# Designing a nanobody against a DUF3572 family protein

A glutamate juts from a helix of the target, a DUF3572 family protein from Hyphomicrobiales, placing a negative charge in a site rich in phenylalanine, leucine, methionine and glycine. Our binder is a 124-residue nanobody whose three variable loops, CDR1, CDR2 and CDR3, meet this site along with part of its framework.

Target sequence: MADAEDTAIAVLVWLAGEPELMGRFLALTGLEASNMRDAAKEPGFLAGVLGFLMNHEPTLMDFCAATDTKPETVARAFHALGGAGEAG

Starting nanobody: EVQLVESGGGVVQPGGSLRLSCAASGFTLSEFSSYWYRQAAGIERELIASIDSEGNTYYVDSVKGRFTISRDNSENTMYLQMNSLRAEDTGLYYCTALRQLPPRRGILRFRTYWGQGTLVTVSS

Residues are numbered sequentially along each chain, not by an antibody scheme, and every substitution is in the binder. Nothing here is measured: the structures are computed, and each effect on binding is a model's judgement of the interface.

1. Does a design with Pro103Tyr and Phe110Ser, both in CDR3, lose or gain affinity relative to the start? Prediction: it loses a great deal. Pro103 originally rests on target Thr29, while Phe110 lies across target Gly48, Gly51, Asn55 and Phe78. Glycines leave room on a helix for a flat ring, which serine probably cannot replace. The new complex cannot be modelled reliably, however, and this pair alone cannot tell us which substitution is responsible.

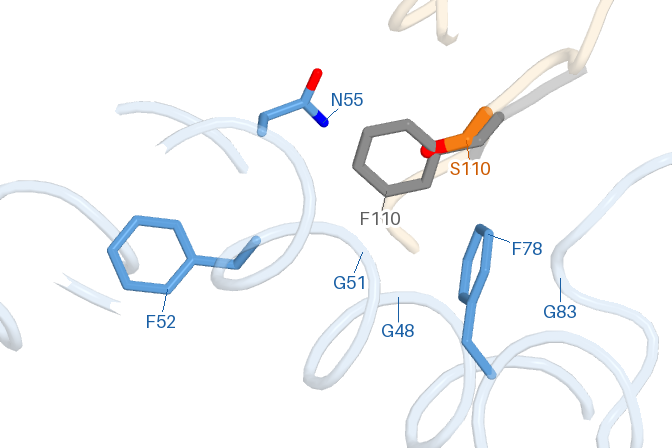
Phe110Ser, with the old side chain gray, the new one orange, and target residues including Gly48, Gly51 and Phe78 blue. Only one of the repeated predictions is pictured each time, with dashes for its possible hydrogen bonds; the text follows the consensus of the predictions, so the two can differ.

2. Would you expect Tyr35His in CDR1, with Arg109Glu in CDR3, to destabilise the complex? Prediction: no, stability likely stays about the same. Histidine still lies against target Met54, though it drops tyrosine's hydrogen bond to that residue's backbone. Position 109 makes no lasting contact with either charge. Keeping a ring at 35 may be enough, but we retain the starting design.

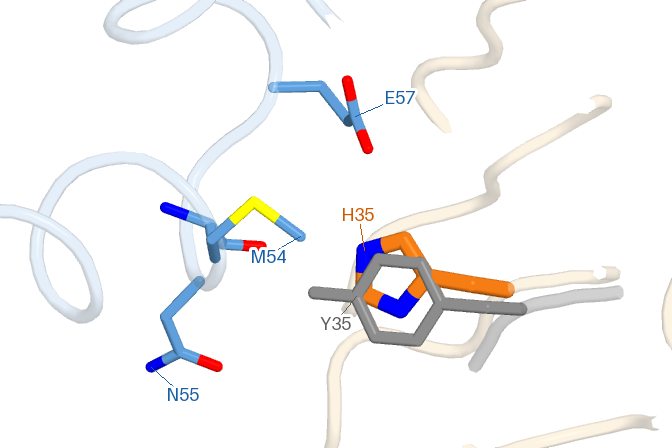
Tyr35His beside target Met54, Asn55 and Glu57.

3. In which direction do Tyr35Arg and, in CDR3, Leu108Glu push binding? Prediction: steeply downward. Leu108 normally sits in a largely hydrophobic pocket formed by target Phe25, Leu28, Thr29, Gly48 and Phe52. Burying a carboxylate there should be costly, and arginine may be a poor replacement for the ring against target Met54. With no dependable structure for this design, either or both could be at fault.

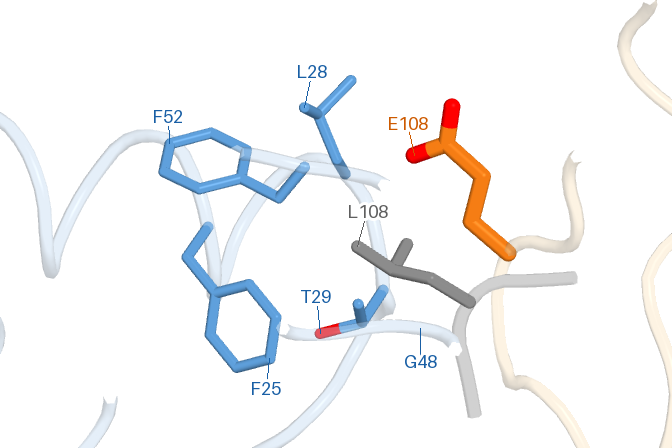
Leu108Glu with target Phe25, Leu28, Thr29, Gly48 and Phe52.

4. Can you tell me whether Tyr58Arg in CDR2, with Thr112Val in CDR3, loses or gains affinity? Prediction: neither, to any clear degree. Arginine preserves tyrosine's packing against target Met61 and Pro71, exchanging a hydrogen bond to target Glu72 for a salt bridge to Glu57, the glutamate we began with. Valine stays on target His79 and reaches Phe78, but gives up threonine's contact with target Ala84. These trades may cancel.

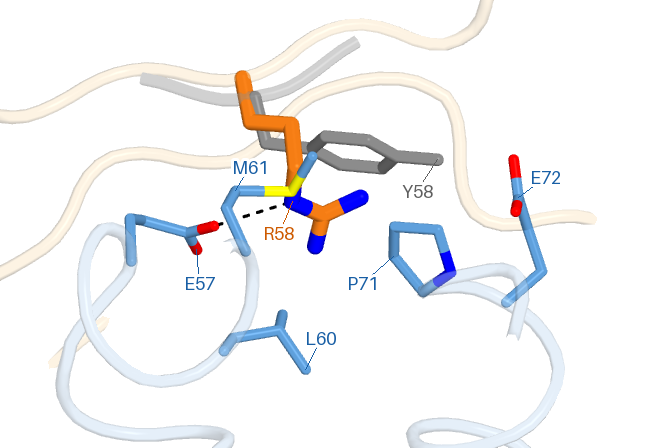
Tyr58Arg among target Glu57, Met61, Pro71 and Glu72.

5. Should Arg109Ser destabilise the complex? Prediction: no, stability is likely much the same. Neither side chain holds steadily onto the target, which may explain the tolerance. Contacts appear elsewhere, including a salt bridge from binder Asp61 to target Lys70, without evident benefit.

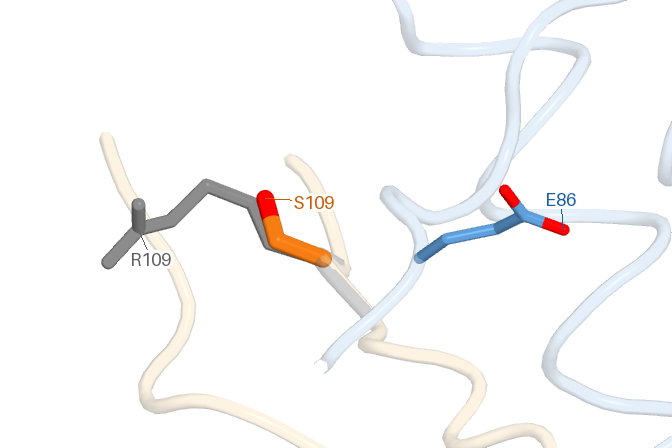
Arg109Ser shown with target Glu86.

6. Which way does Pro103Tyr push binding on its own? Prediction: downward. Tyrosine extends proline's contact with target Thr29 to Leu28 and Gly30, so lost contact is no explanation. Perhaps proline's rigid backbone helps shape CDR3. The drop is smaller than in design 1, suggesting that Phe110Ser added to the damage there.

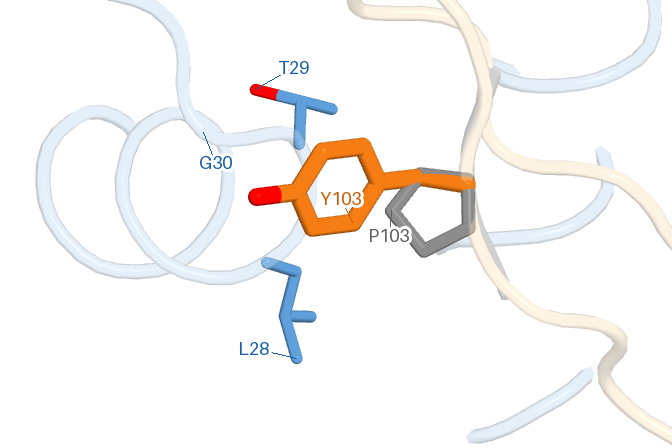
Pro103Tyr beside target Leu28, Thr29 and Gly30.

7. Is affinity lost or gained with Arg111Glu in CDR3? Prediction: there is no real change. Arginine only grazes target Glu86 and Ala87, and glutamate only grazes Glu86. The approach is probably too loose for a charge reversal to matter.

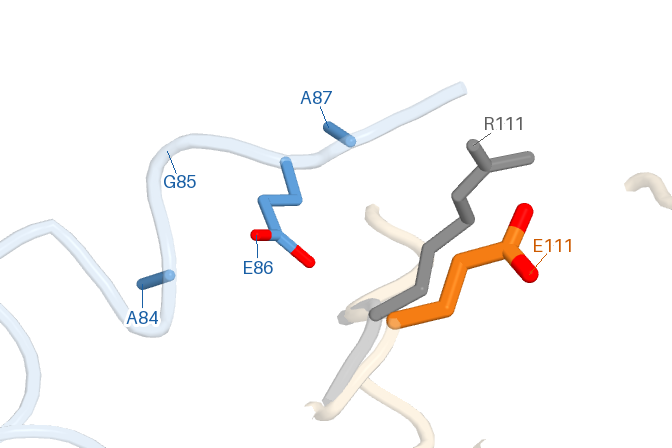
Arg111Glu near target Ala84, Gly85, Glu86 and Ala87.

8. Would you expect Leu108Tyr to destabilise the complex? Prediction: yes, it is likely destabilised. Tyrosine still meets target Leu28, Thr29, Gly48 and Phe52, but loses leucine's contact with Phe25. The pocket seems to suit a branched aliphatic side chain better than a longer, flat ring with a polar tip.

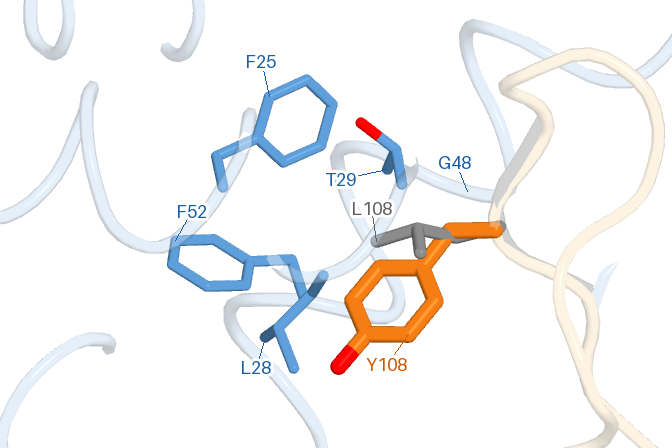
Leu108Tyr among target Phe25, Leu28, Thr29, Gly48 and Phe52.

9. In which direction does Ser33Ile in CDR1 push binding? Prediction: upward. Serine hydrogen-bonds to target Asn55, including its backbone, whereas isoleucine leans against target Glu57. Even a glutamate has a nonpolar stem, and covering it may be worth more than hydrogen bonds that compete with water. The gain comes although binder Asp52 loses its bond to the backbone of target Glu57, and binder Asn56 leaves target Glu57 and Pro58. We carry Ser33Ile forward in the best design so far.

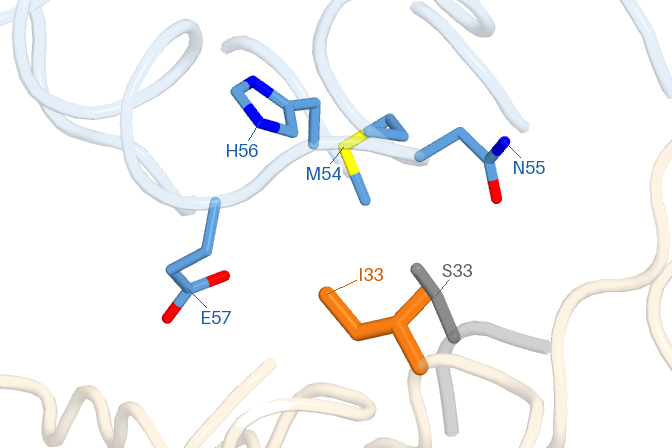
Ser33Ile beside target Met54, Asn55, His56 and Glu57.

10. Does Tyr58Asp lose or gain affinity relative to the best design so far? Prediction: it loses affinity. The ring's packing against target Met61 and Pro71 disappears, along with its hydrogen bond to target Glu72. Aspartate instead brings a negative charge up to target Glu57, which also loses its bond to binder Ser50. Repulsion and lost packing probably both contribute.

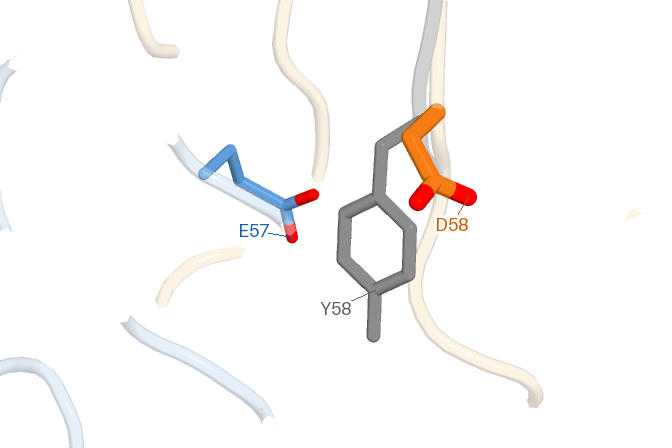
Tyr58Asp near target Glu57, with the old binder laid onto the new pose.

11. Will Ser50Arg in CDR2 destabilise the complex? Prediction: yes, it likely will. Serine's hydrogen bond to target Glu57 becomes a salt bridge with added packing, while binder Ile33 shifts from target Glu57 to Asn55. The charges are complementary, but arginine's bulk may disturb a better arrangement around the glutamate.

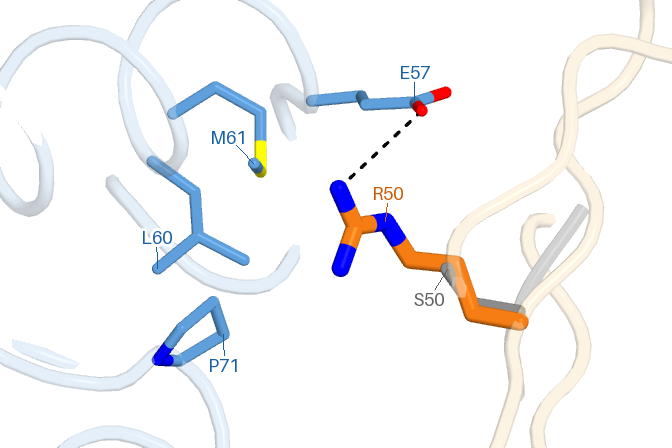
Ser50Arg with target Glu57, Leu60, Met61 and Pro71.

12. Where does Thr57Ser in CDR2 push binding? Prediction: nowhere much; it stays put. Both residues merely brush target Glu57, so the methyl group that serine lacks appears to do little at the interface.

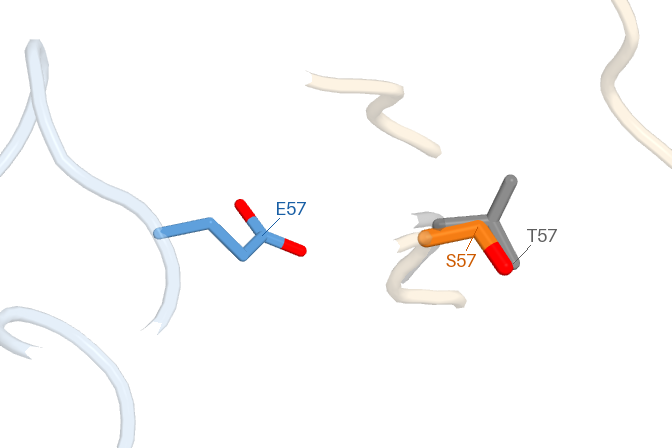
Binder substitution Thr57Ser beside target Glu57.

13. Could you tell me whether Thr57Lys with Tyr58Phe loses or gains affinity? Prediction: it stays about level. Lysine, like threonine, hardly reaches target Glu57. Phenylalanine gives up the hydrogen bond to target Glu72 but keeps Met61 and Pro71 covered and also meets Glu57. Together with designs 4 and 10, this suggests that packing at position 58 matters more than the hydroxyl.

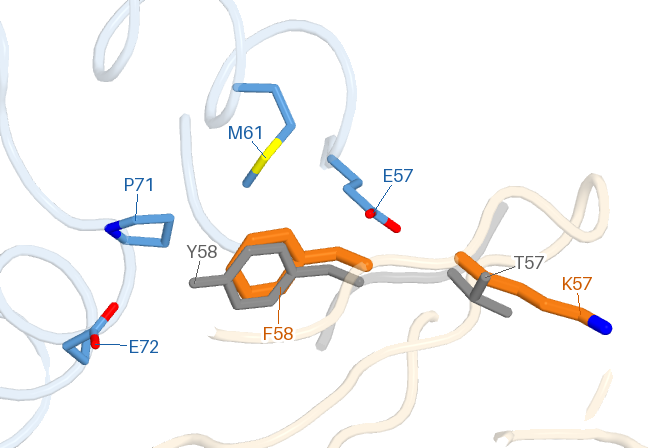
Thr57Lys and Tyr58Phe with target Glu57, Met61, Pro71 and Glu72.

14. Would you expect Asp52Asn in CDR2 to destabilise the complex? Prediction: no, stability likely remains about the same. Aspartate rests against target Glu57, and the neutral amide can donate a hydrogen bond to it. Binder Ser50 loses its own bond to that glutamate, though, so one partner may simply replace another.

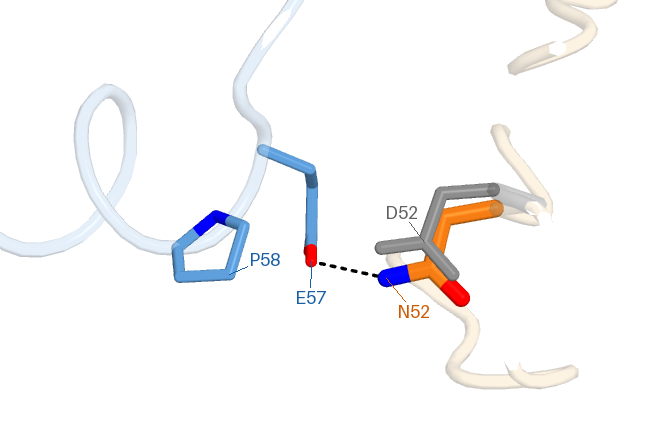
Asp52Asn beside target Glu57 and Pro58.

15. In which direction do Phe32Leu in CDR1 and Gly106Ser in CDR3 push binding? Prediction: upward. Position 32 has no persistent target contact before or after. Gly106 only skims target Thr29, Leu31 and Phe45, while serine hydrogen-bonds to the Thr29 backbone and nestles against Leu31. Binder Arg111 also gains a salt bridge to target Glu86. Serine offers the more visible explanation, but an indirect effect of Leu32 cannot be excluded. Both substitutions join the best design so far.

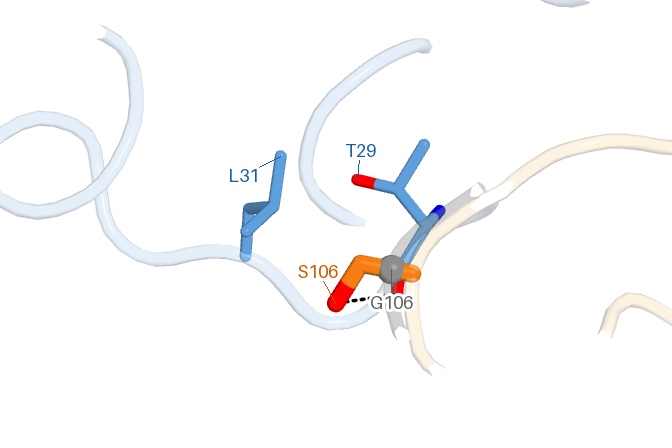
Gly106Ser beside target Thr29 and Leu31.

16. Does Arg111Val now lose or gain affinity? Prediction: neither, appreciably. The salt bridge to target Glu86 goes, and valine settles against target Gly85. Binder Phe110 and Thr112 gain backbone hydrogen bonds to this end of the target while losing contact with target Gly48 and His79, respectively. The salt bridge appears replaceable, though we keep arginine.

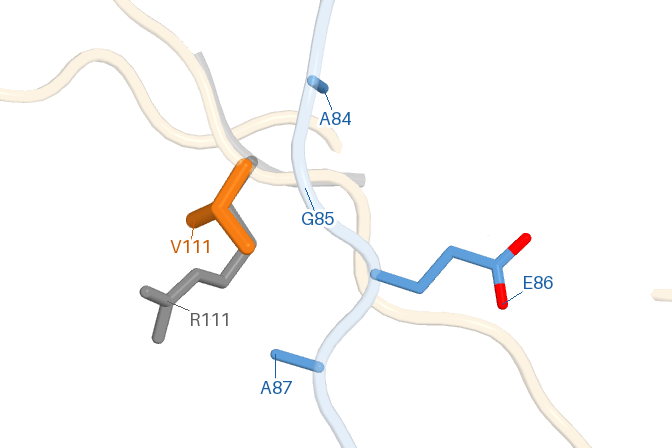
Arg111Val near target Ala84, Gly85, Glu86 and Ala87.

17. Would Ser50Arg destabilise the complex with Leu32 and Ser106 now in the binder? Prediction: yes, likely severely. Arginine again replaces serine's hydrogen bond with a salt bridge to target Glu57, and this time also bonds to the backbone of target Met54. Once more, binder Ile33 loses its hold on Glu57. Crowding would fit both attempts, although the contacts do not explain why this loss is larger.

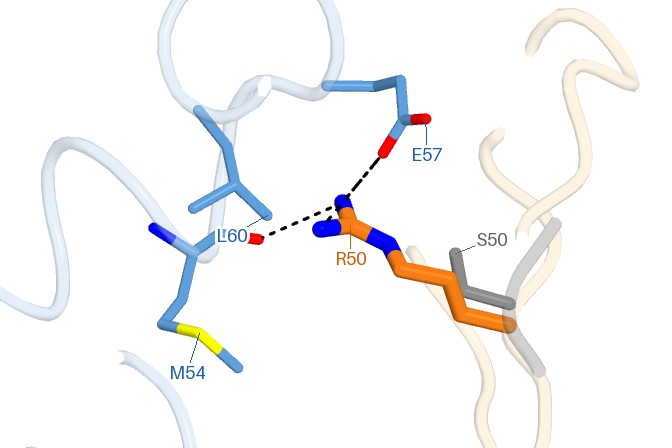
Ser50Arg with target Met54, Glu57 and Leu60.

18. Which way does Arg105Gly in CDR3 push binding? Prediction: upward. Arginine has no stable partner on the target, and glycine scarcely meets target Thr29, so direct contacts do not account for the gain. Glycine may let the loop turn more comfortably. We add it to the best design so far.

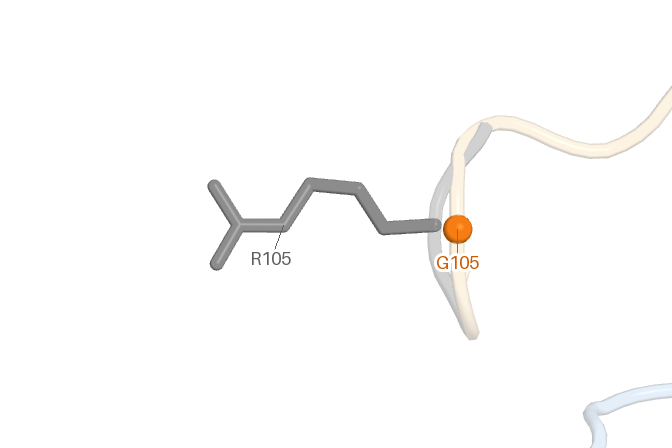
Arg105Gly, with no target residue close enough to be drawn.

19. Is affinity lost or gained with Ser106Leu? Prediction: much is lost. Leucine still lies against target Leu31, but has no hydroxyl to bond to the backbone of target Thr29. The framework salt bridge from binder Glu46 to target Arg76 also disappears. The missing hydrogen bond and the extra bulk may together unsettle the fit, and we keep serine.

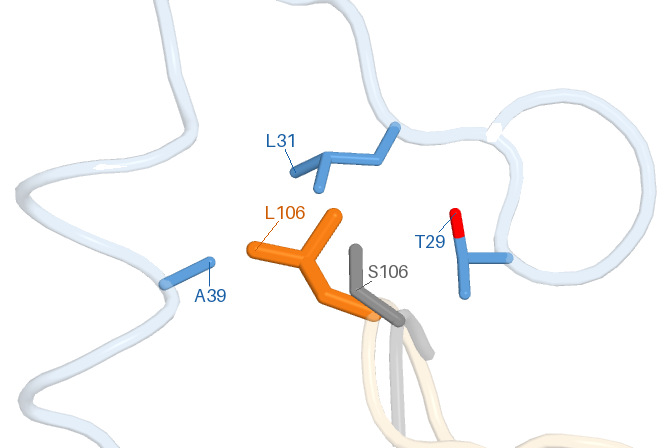
Ser106Leu with target Thr29, Leu31 and Ala39.

The best overall is design 18, which carries Phe32Leu, Ser33Ile, Arg105Gly and Gly106Ser. It is predicted to bind far better than the start, and its interface is modelled with confidence.

Final nanobody: EVQLVESGGGVVQPGGSLRLSCAASGFTLSELISYWYRQAAGIERELIASIDSEGNTYYVDSVKGRFTISRDNSENTMYLQMNSLRAEDTGLYYCTALRQLPPRGSILRFRTYWGQGTLVTVSS

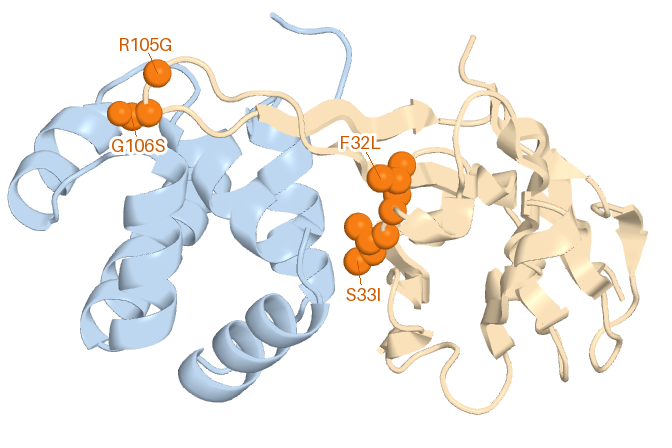
The whole final complex, with the target pale blue, the binder pale orange and the side chains that differ from the start as orange spheres.

What, then, does this target want from a binder? In CDR3, the predictions favor leucine at 108, in the pocket lined by target Phe25, Leu28 and Phe52, and probably a ring at 110, over target Gly48 and Gly51. They favor proline at 103, glycine at 105 and a small hydrogen-bond donor at 106, although serine's gain there appears only alongside Leu32. Positions 57, 109 and 111 tolerate every replacement tried.

Around target Glu57, the predictions favor nonpolar isoleucine at 33, a small serine at 50, and a side chain at 58 large enough to cover target Met61 and Pro71. Binder Tyr35 and Leu98 against target Met54, binder Tyr37 against target His79 and binder Glu46 against target Arg76 also support the modelled interface, though none is tested alone.

The predictions argue against arginine at 50, aspartate at 58, tyrosine at 103 or 108, leucine at 106, and probably a buried charge at 108. On this surface, they favor side chains that fit the available space over those that merely offer another salt bridge.